# Mutating a minibinder against Endonuclease III

A protein surface that mixes positive charges, small polar side chains and exposed backbone is a demanding site, because a binder must replace the water it displaces with well-placed partners. This site on Endonuclease III, a DNA repair enzyme from Eubacteriales, posed that problem to an 81-residue minibinder. All structures and binding outcomes here were predicted computationally, not measured.

Target sequence: MKKAKVKEIISRLRQAYPEAKCSLDFSNPFEILVAVLLSAQTTDERVNIVTKDLFKAASTPKDMNKLSLEEITEYIKTCGLYKTKAKNIKKLSKILVEDMNGEVPNDMEKLTSLPGIGRKSANVIMLEAFKNPIGIAVDTHVTRVCNRLGITKETDPLKIEEVLLKKLDKEDYFDASHLLIHYGRHVSKARGAIPEASPILDLDPYLSKLIKERDKKKNLKTKK

Starting binder: QSKKDEEKFNFSELFDYFKDEGLYDEYVEVLNKKDVEENLTKEEARKFLKYLLKSEKETKDPKKKKTIRELIKMIRLFLSQ

The two are predicted to dock like this:
């Protein structure tokens, strides 16, 4: 797909989805790091409820490192996967204090070295904490949407990221993942896609095909 | 190398499904009874399937039982690939 067409897709999604942005509450880089870690299998609303009290108790790596594993667990126990998350928060807080001067690094390699922080999460942290989107977060929604729109046939998240970096302008790095995730979550869903809700149906070959298949099935009924 | 890396079961797409079905609390409760990672190798998915099958037999709450059954279906599909 030509860069100009990808640009048009992103531009129209941006117009349709002004709400497609980070909804996690945070006041510093450590808070967004912890919030992103907590957000796996947990709604942003639930994370924000949990972090309200957690961040009152500890909003820096140093303060979090003073909390016991049991204390962290009690704060986050309503989150999905909370046992693993508590261990990872405790470990990464110690690493930040001891090896990274008590600061969250503005560096992809250092971020991905932290327990519980993969490349997708590191890209979110780089964007939200540092306004330094040198990559683009790719999850299963971005993968599905990019494939269905015809932006790429790749299935490896790293290769999908590489395609997006080549086909987008740098200004689009600030919100492309939010827009694509929003489209995949609410319109081009893995199950029960809603073609009628697409603001880019004329640019979406997958959803356009779904509508044509419904019309063909209706026409077959009338030919009896 | 990465293409030969083990395909993993990922819970991310399931989260939206269960939330939309009104089963979010049941889903989170099931995940939290095991120390589960967000991505499972096939070996880890087989262990989780054993847990789900036992939990389904022991669970009487209809919403939780439905949640466990949907998870069983999805993991069996993954393991069949």

The binder's first helix faced the target's Q41 to T43, T140, H141 and several basic residues. Its second helix and the following loop lay against the target's Q41 and the stretch from C79 to K87. Each mutant was made from the best design so far, called the incumbent.

## S12K and D16E

Both mutations fell in helix 1, where S12 grazed the target's Q41 and T140, and D16 hydrogen-bonded to target H141 and formed a salt bridge with R185. With S12K and D16E, the binder ranked far below the incumbent in predicted binding.

No reliable pose emerged. Lysine may have crowded the interface, or the longer acid may have overshot its partners.

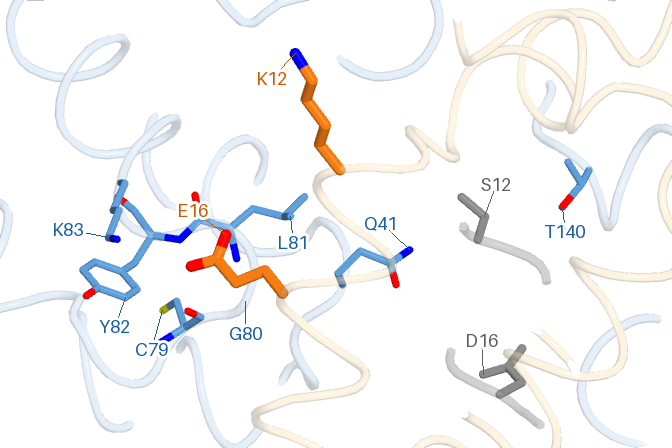
S12K and D16E overlaid on the earlier pose, with old side chains gray, new ones orange and target residues, including Q41 and T140, blue. Throughout, dashed lines are the polar contacts of just the one model drawn; some don't hold up in repeat predictions, and the text doesn't count them.

## V36I

V36I added a methyl group to a loop valine that lightly touched the target's L81 and T84. The predicted outcome for binding was a steep decline.

The mutant could not be placed confidently, and valine's faint contacts did not explain so large an effect.

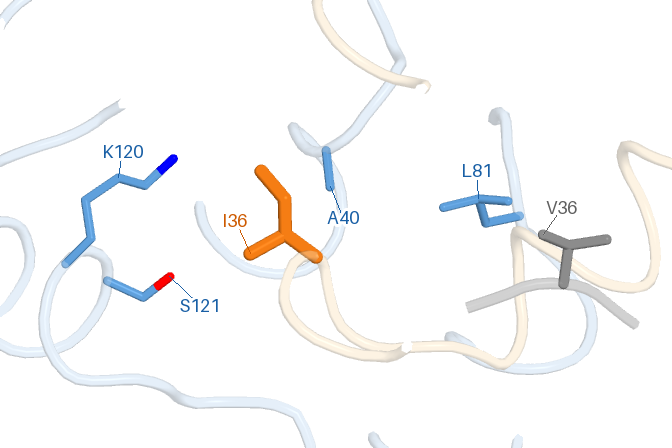
V36I overlaid on the earlier pose, near target A40, L81, K120 and S121.

## D35E

D35E lengthened a loop acid that hydrogen-bonded to the target's T84 and paired with its K87. The prediction flagged an affinity gain, and this mutant became the incumbent.

E35 gave up the hydrogen bond, kept the salt bridge and lay against target K83 and K87. The extra methylene probably let it rest along the lysines' hydrocarbon stems while still reaching a positive charge.

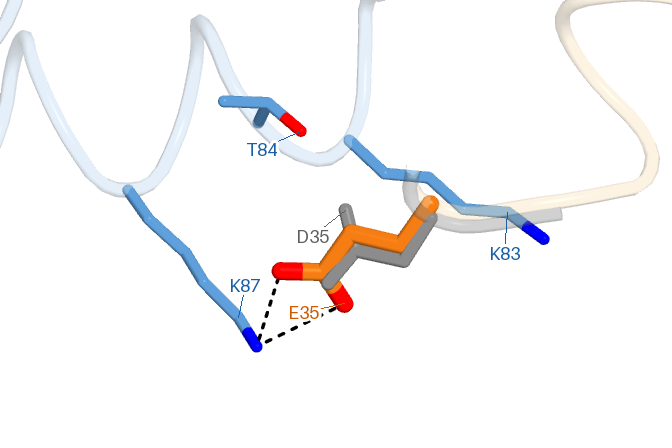
D35E with target K83, T84 and K87.

## K34M and V36I

In the same loop, K34 had no lasting target contact, while V36 now made a backbone hydrogen bond to target T84. Together, K34M and V36I rendered the modelled binder stickier toward the target, and both were carried forward.

I36 kept that bond and settled against target L81, a natural hydrophobic partner, while M34 only brushed target K83. Since V36I had fared badly alone, its effect apparently depended on the binder's E35, M34 or both.

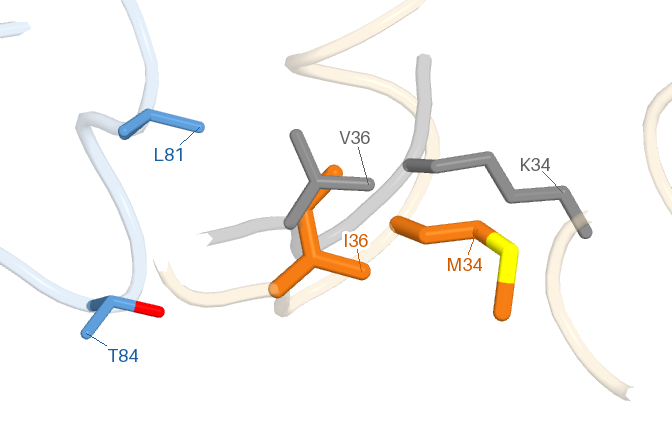
K34M and V36I with target L81 and T84.

## E35Q and E37D

E35Q neutralized the loop acid paired with target K87, and E37D shortened a neighbor resting on target T84. The model suggested that the pair severely hindered recognition.

No dependable pose remained. Losing the salt bridge was a plausible cause, although E35Q was never tested alone.

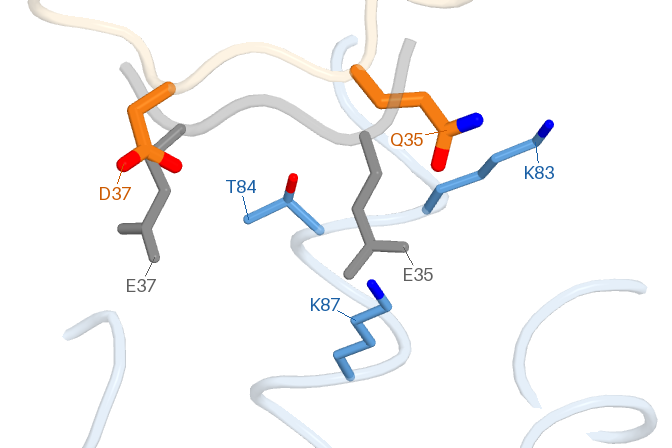
E35Q and E37D with target K83, T84 and K87.

## F15I

F15, in helix 1, spread its ring across the target's Q41, T42 and T43. Bearing F15I, the binder was predicted to bind much less strongly.

I15 reached only Q41, and the binder's E37 also lost contact with target T84. A shorter, branched side chain probably could not cover the surface that the flat ring had.

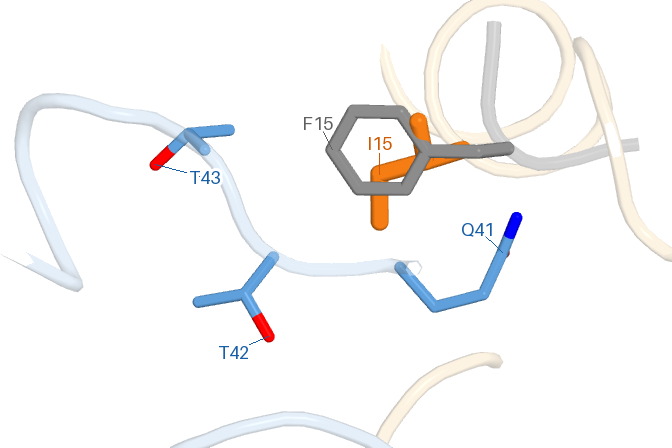
F15I with target Q41, T42 and T43.

## Y27S and K33E

In helix 2, Y27 leaned on and hydrogen-bonded to target Q41, and K33 made a backbone hydrogen bond to target K83. With Y27S and K33E, predicted binding fell far below the incumbent's.

The binder's placement became uncertain. Serine retains a hydroxyl but probably lacked tyrosine's reach, and the charge reversal may also have contributed.

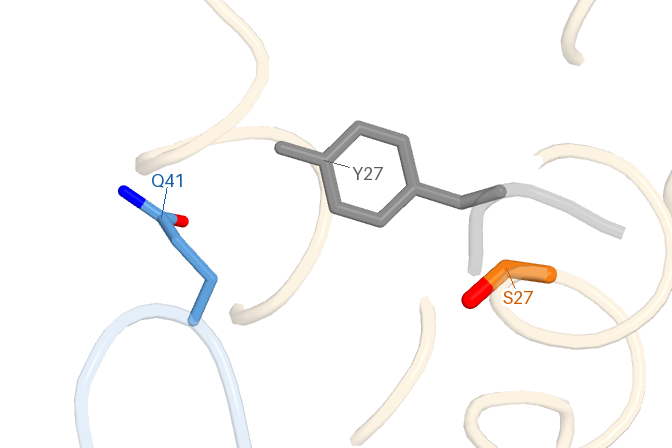
Y27S with target Q41.

## V28A and M34A

Two side chains were trimmed to alanine: V28 in helix 2, which skimmed the target's Q41 and T78 to G80, and loop residue M34, which grazed target K83. The computed outcome was a large decline in binding.

Neither alanine held a target contact. The binder's Y24 gained target T42 and its E35 paired with target K83, but its F11 and E13 lost target Q41 and T140, respectively. Lightly touching residues may therefore have helped position the rest of the interface.

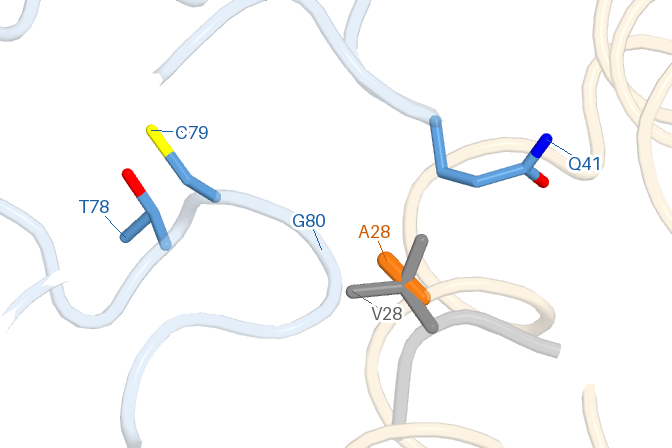
V28A with target Q41, T78, C79 and G80.

## N32I

N32, in helix 2, hydrogen-bonded to the backbone of target C79 and L81, nestled against G80 and Y82, and bonded through its own backbone to target K83. N32I was flagged for a large predicted loss of affinity.

No trustworthy pose was found. Asparagine's amide can both donate and accept hydrogen bonds, so isoleucine likely left the target's backbone groups without partners.

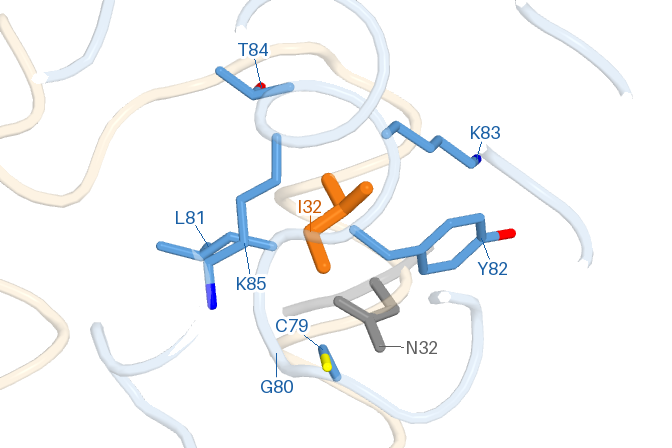
N32I overlaid on the earlier pose, with target C79 through K85.

## S12F and Y24L

S12 in helix 1 now rested on target T140, and Y24 in helix 2 on target T43. In the prediction, S12F and Y24L made the binder far less sticky.

L24 touched target T42 and T43, but F12 only skimmed Q41, and the pose shifted. Despite new loop contacts with target K83, the binder's F11 and Y27 no longer lay against target Q41, and its K19 approached the like-charged target R185. Bulk at position 12 may have displaced the helix, though neither mutation was isolated.

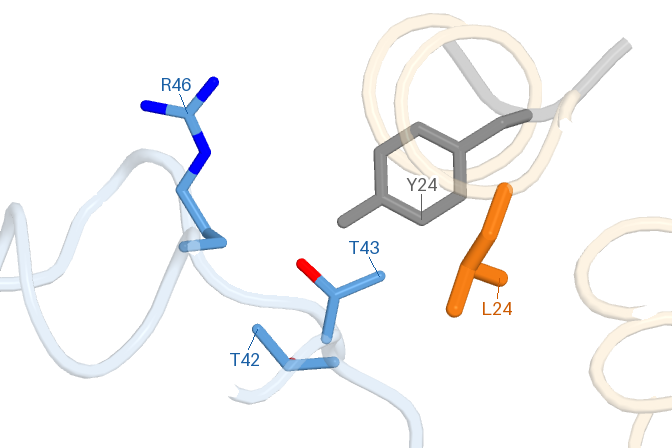
Y24L with target T42, T43 and R46.

## Y27F and E38A

The binder's Y27 and loop residue E38 both touched and hydrogen-bonded to target Q41, and E38 also met target L81. The model suggested that Y27F with E38A greatly impaired recognition.

Neither replacement kept a stable contact. In a shifted pose, the binder's Y24 found hydrogen bonds to target Q41 and T42, but its F11 lost Q41 and its K19 neared target R185. The original polar network around Q41 probably helped orient the binder.

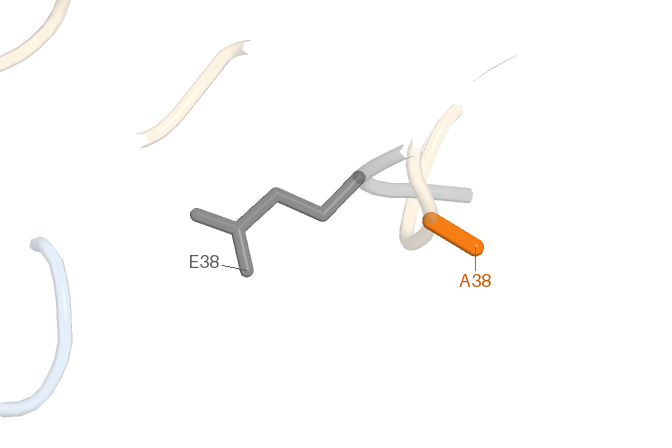
E38A, with the old binder overlaid on the new pose.

## E35D and E38M

E35D shortened the acid lying along target K83 and K87, while E38M replaced a hydrogen-bond partner of target Q41. Bearing both, the binder was expected to bind far more weakly.

D35 kept the salt bridge and regained its bond to target T84, which the binder's E37 stopped touching. M38 still lay against target Q41 and L81 but made no hydrogen bond. That loss may have mattered, as may the return to aspartate, which had already ranked below glutamate.

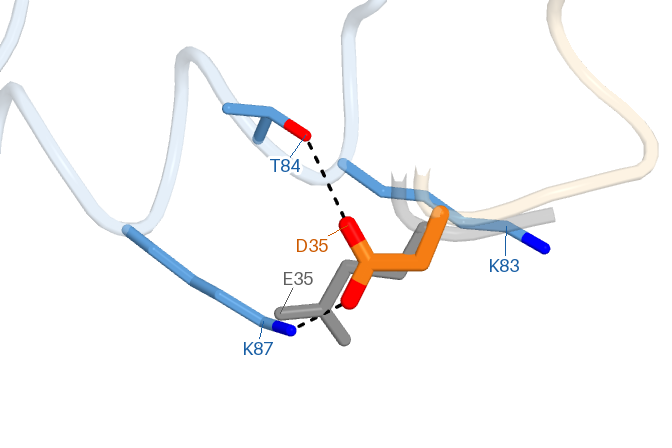
E35D with target K83, T84 and K87.

## Y24T and N32Y

These helix 2 mutations replaced Y24, which sat on target T43, and N32, which bonded to the backbone of target C79 and L81. With both, the binder ranked far below the incumbent in predicted affinity.

The model settled on no convincing pose. Tyrosine was probably too large for asparagine's niche, though losing the ring at position 24 could also have hurt.

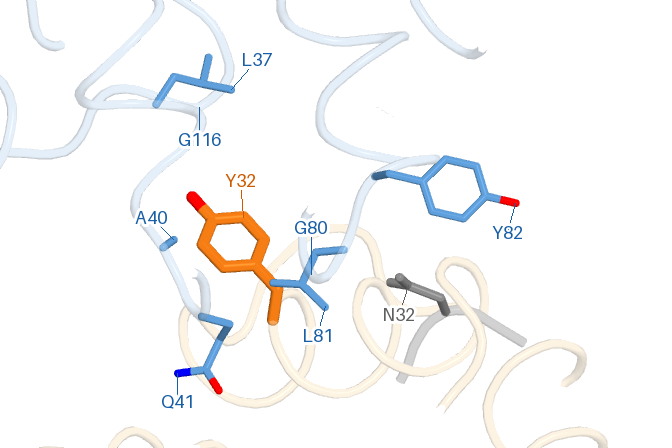
N32Y overlaid on the earlier pose, near target Q41, G80, L81 and Y82.

## E21R

E21R reversed the charge of a helix 1 residue with no persistent target contact. The predicted outcome for binding was essentially no change, and the incumbent stayed.

R21 found no partner either, which suggested that this position lay outside the working interface.

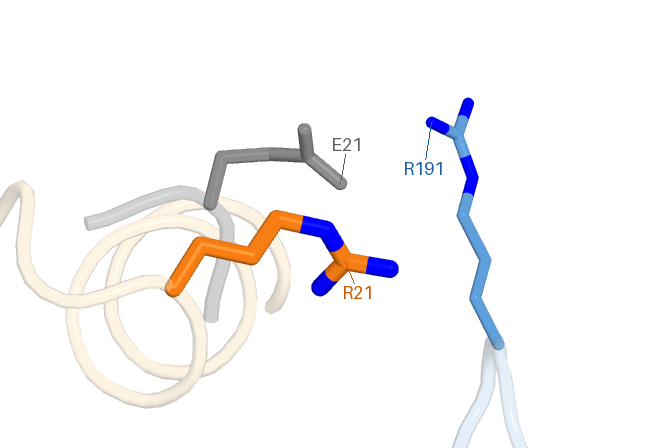
E21R with target R191.

## F11L and E37D

F11, in helix 1, lay against target Q41 and made a backbone hydrogen bond to it, while loop residue E37 rested on target T84. F11L with E37D was flagged for a predicted affinity gain and became the incumbent.

L11 kept only the backbone bond, and D37 just brushed target L81 and T84. These sparser contacts did not explain the gain, and neither mutation could be credited alone. Tolerance of E37D here did cast more suspicion on E35Q in the earlier pairing.

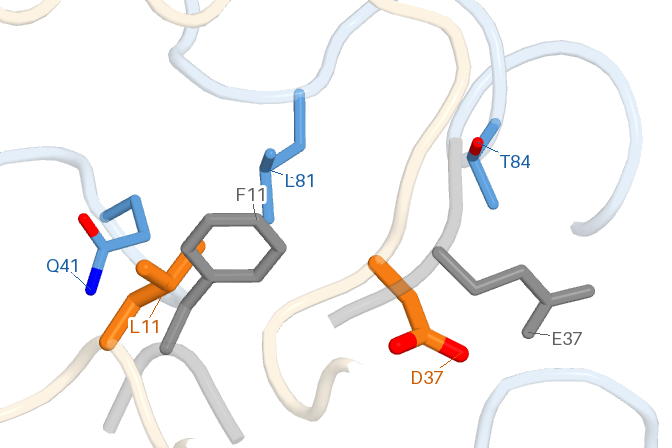
F11L and E37D with target Q41, L81 and T84.

## The resulting design

The best design carried F11L, K34M, D35E, V36I and E37D, and ranked far above the starting binder in predicted binding.

Final binder: QSKKDEEKFNLSELFDYFKDEGLYDEYVEVLNKMEIDENLTKEEARKFLKYLLKSEKETKDPKKKKTIRELIKMIRLFLSQ

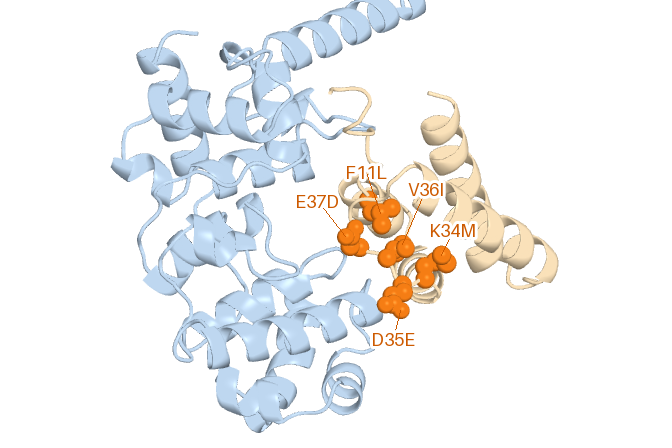
The whole final complex, with the target pale blue, the binder pale orange and the changed side chains as orange spheres.

## What this target wanted

The predictions favored surrounding target Q41 with hydrogen bonds from the binder's Y27, E38 and position 11 backbone, backed by L31 and an aromatic ring at position 15. They favored a compact amide at binder position 32 for the target's exposed backbone, glutamate at 35 for target K83 and K87, and, alongside M34 and E35, isoleucine at 36 against target L81. The binder's E13, D16, Y17 and Y24 retained contacts with target R144, H141, R191 and T43, respectively, although none was tested alone.

The clearest things to avoid were isoleucine at binder positions 15 and 32. With less certainty, because the mutations came in pairs, the predictions also disfavored bulk at 12, neutralizing 35, trimming 28 and 34, and removing the polar groups at 27 and 38.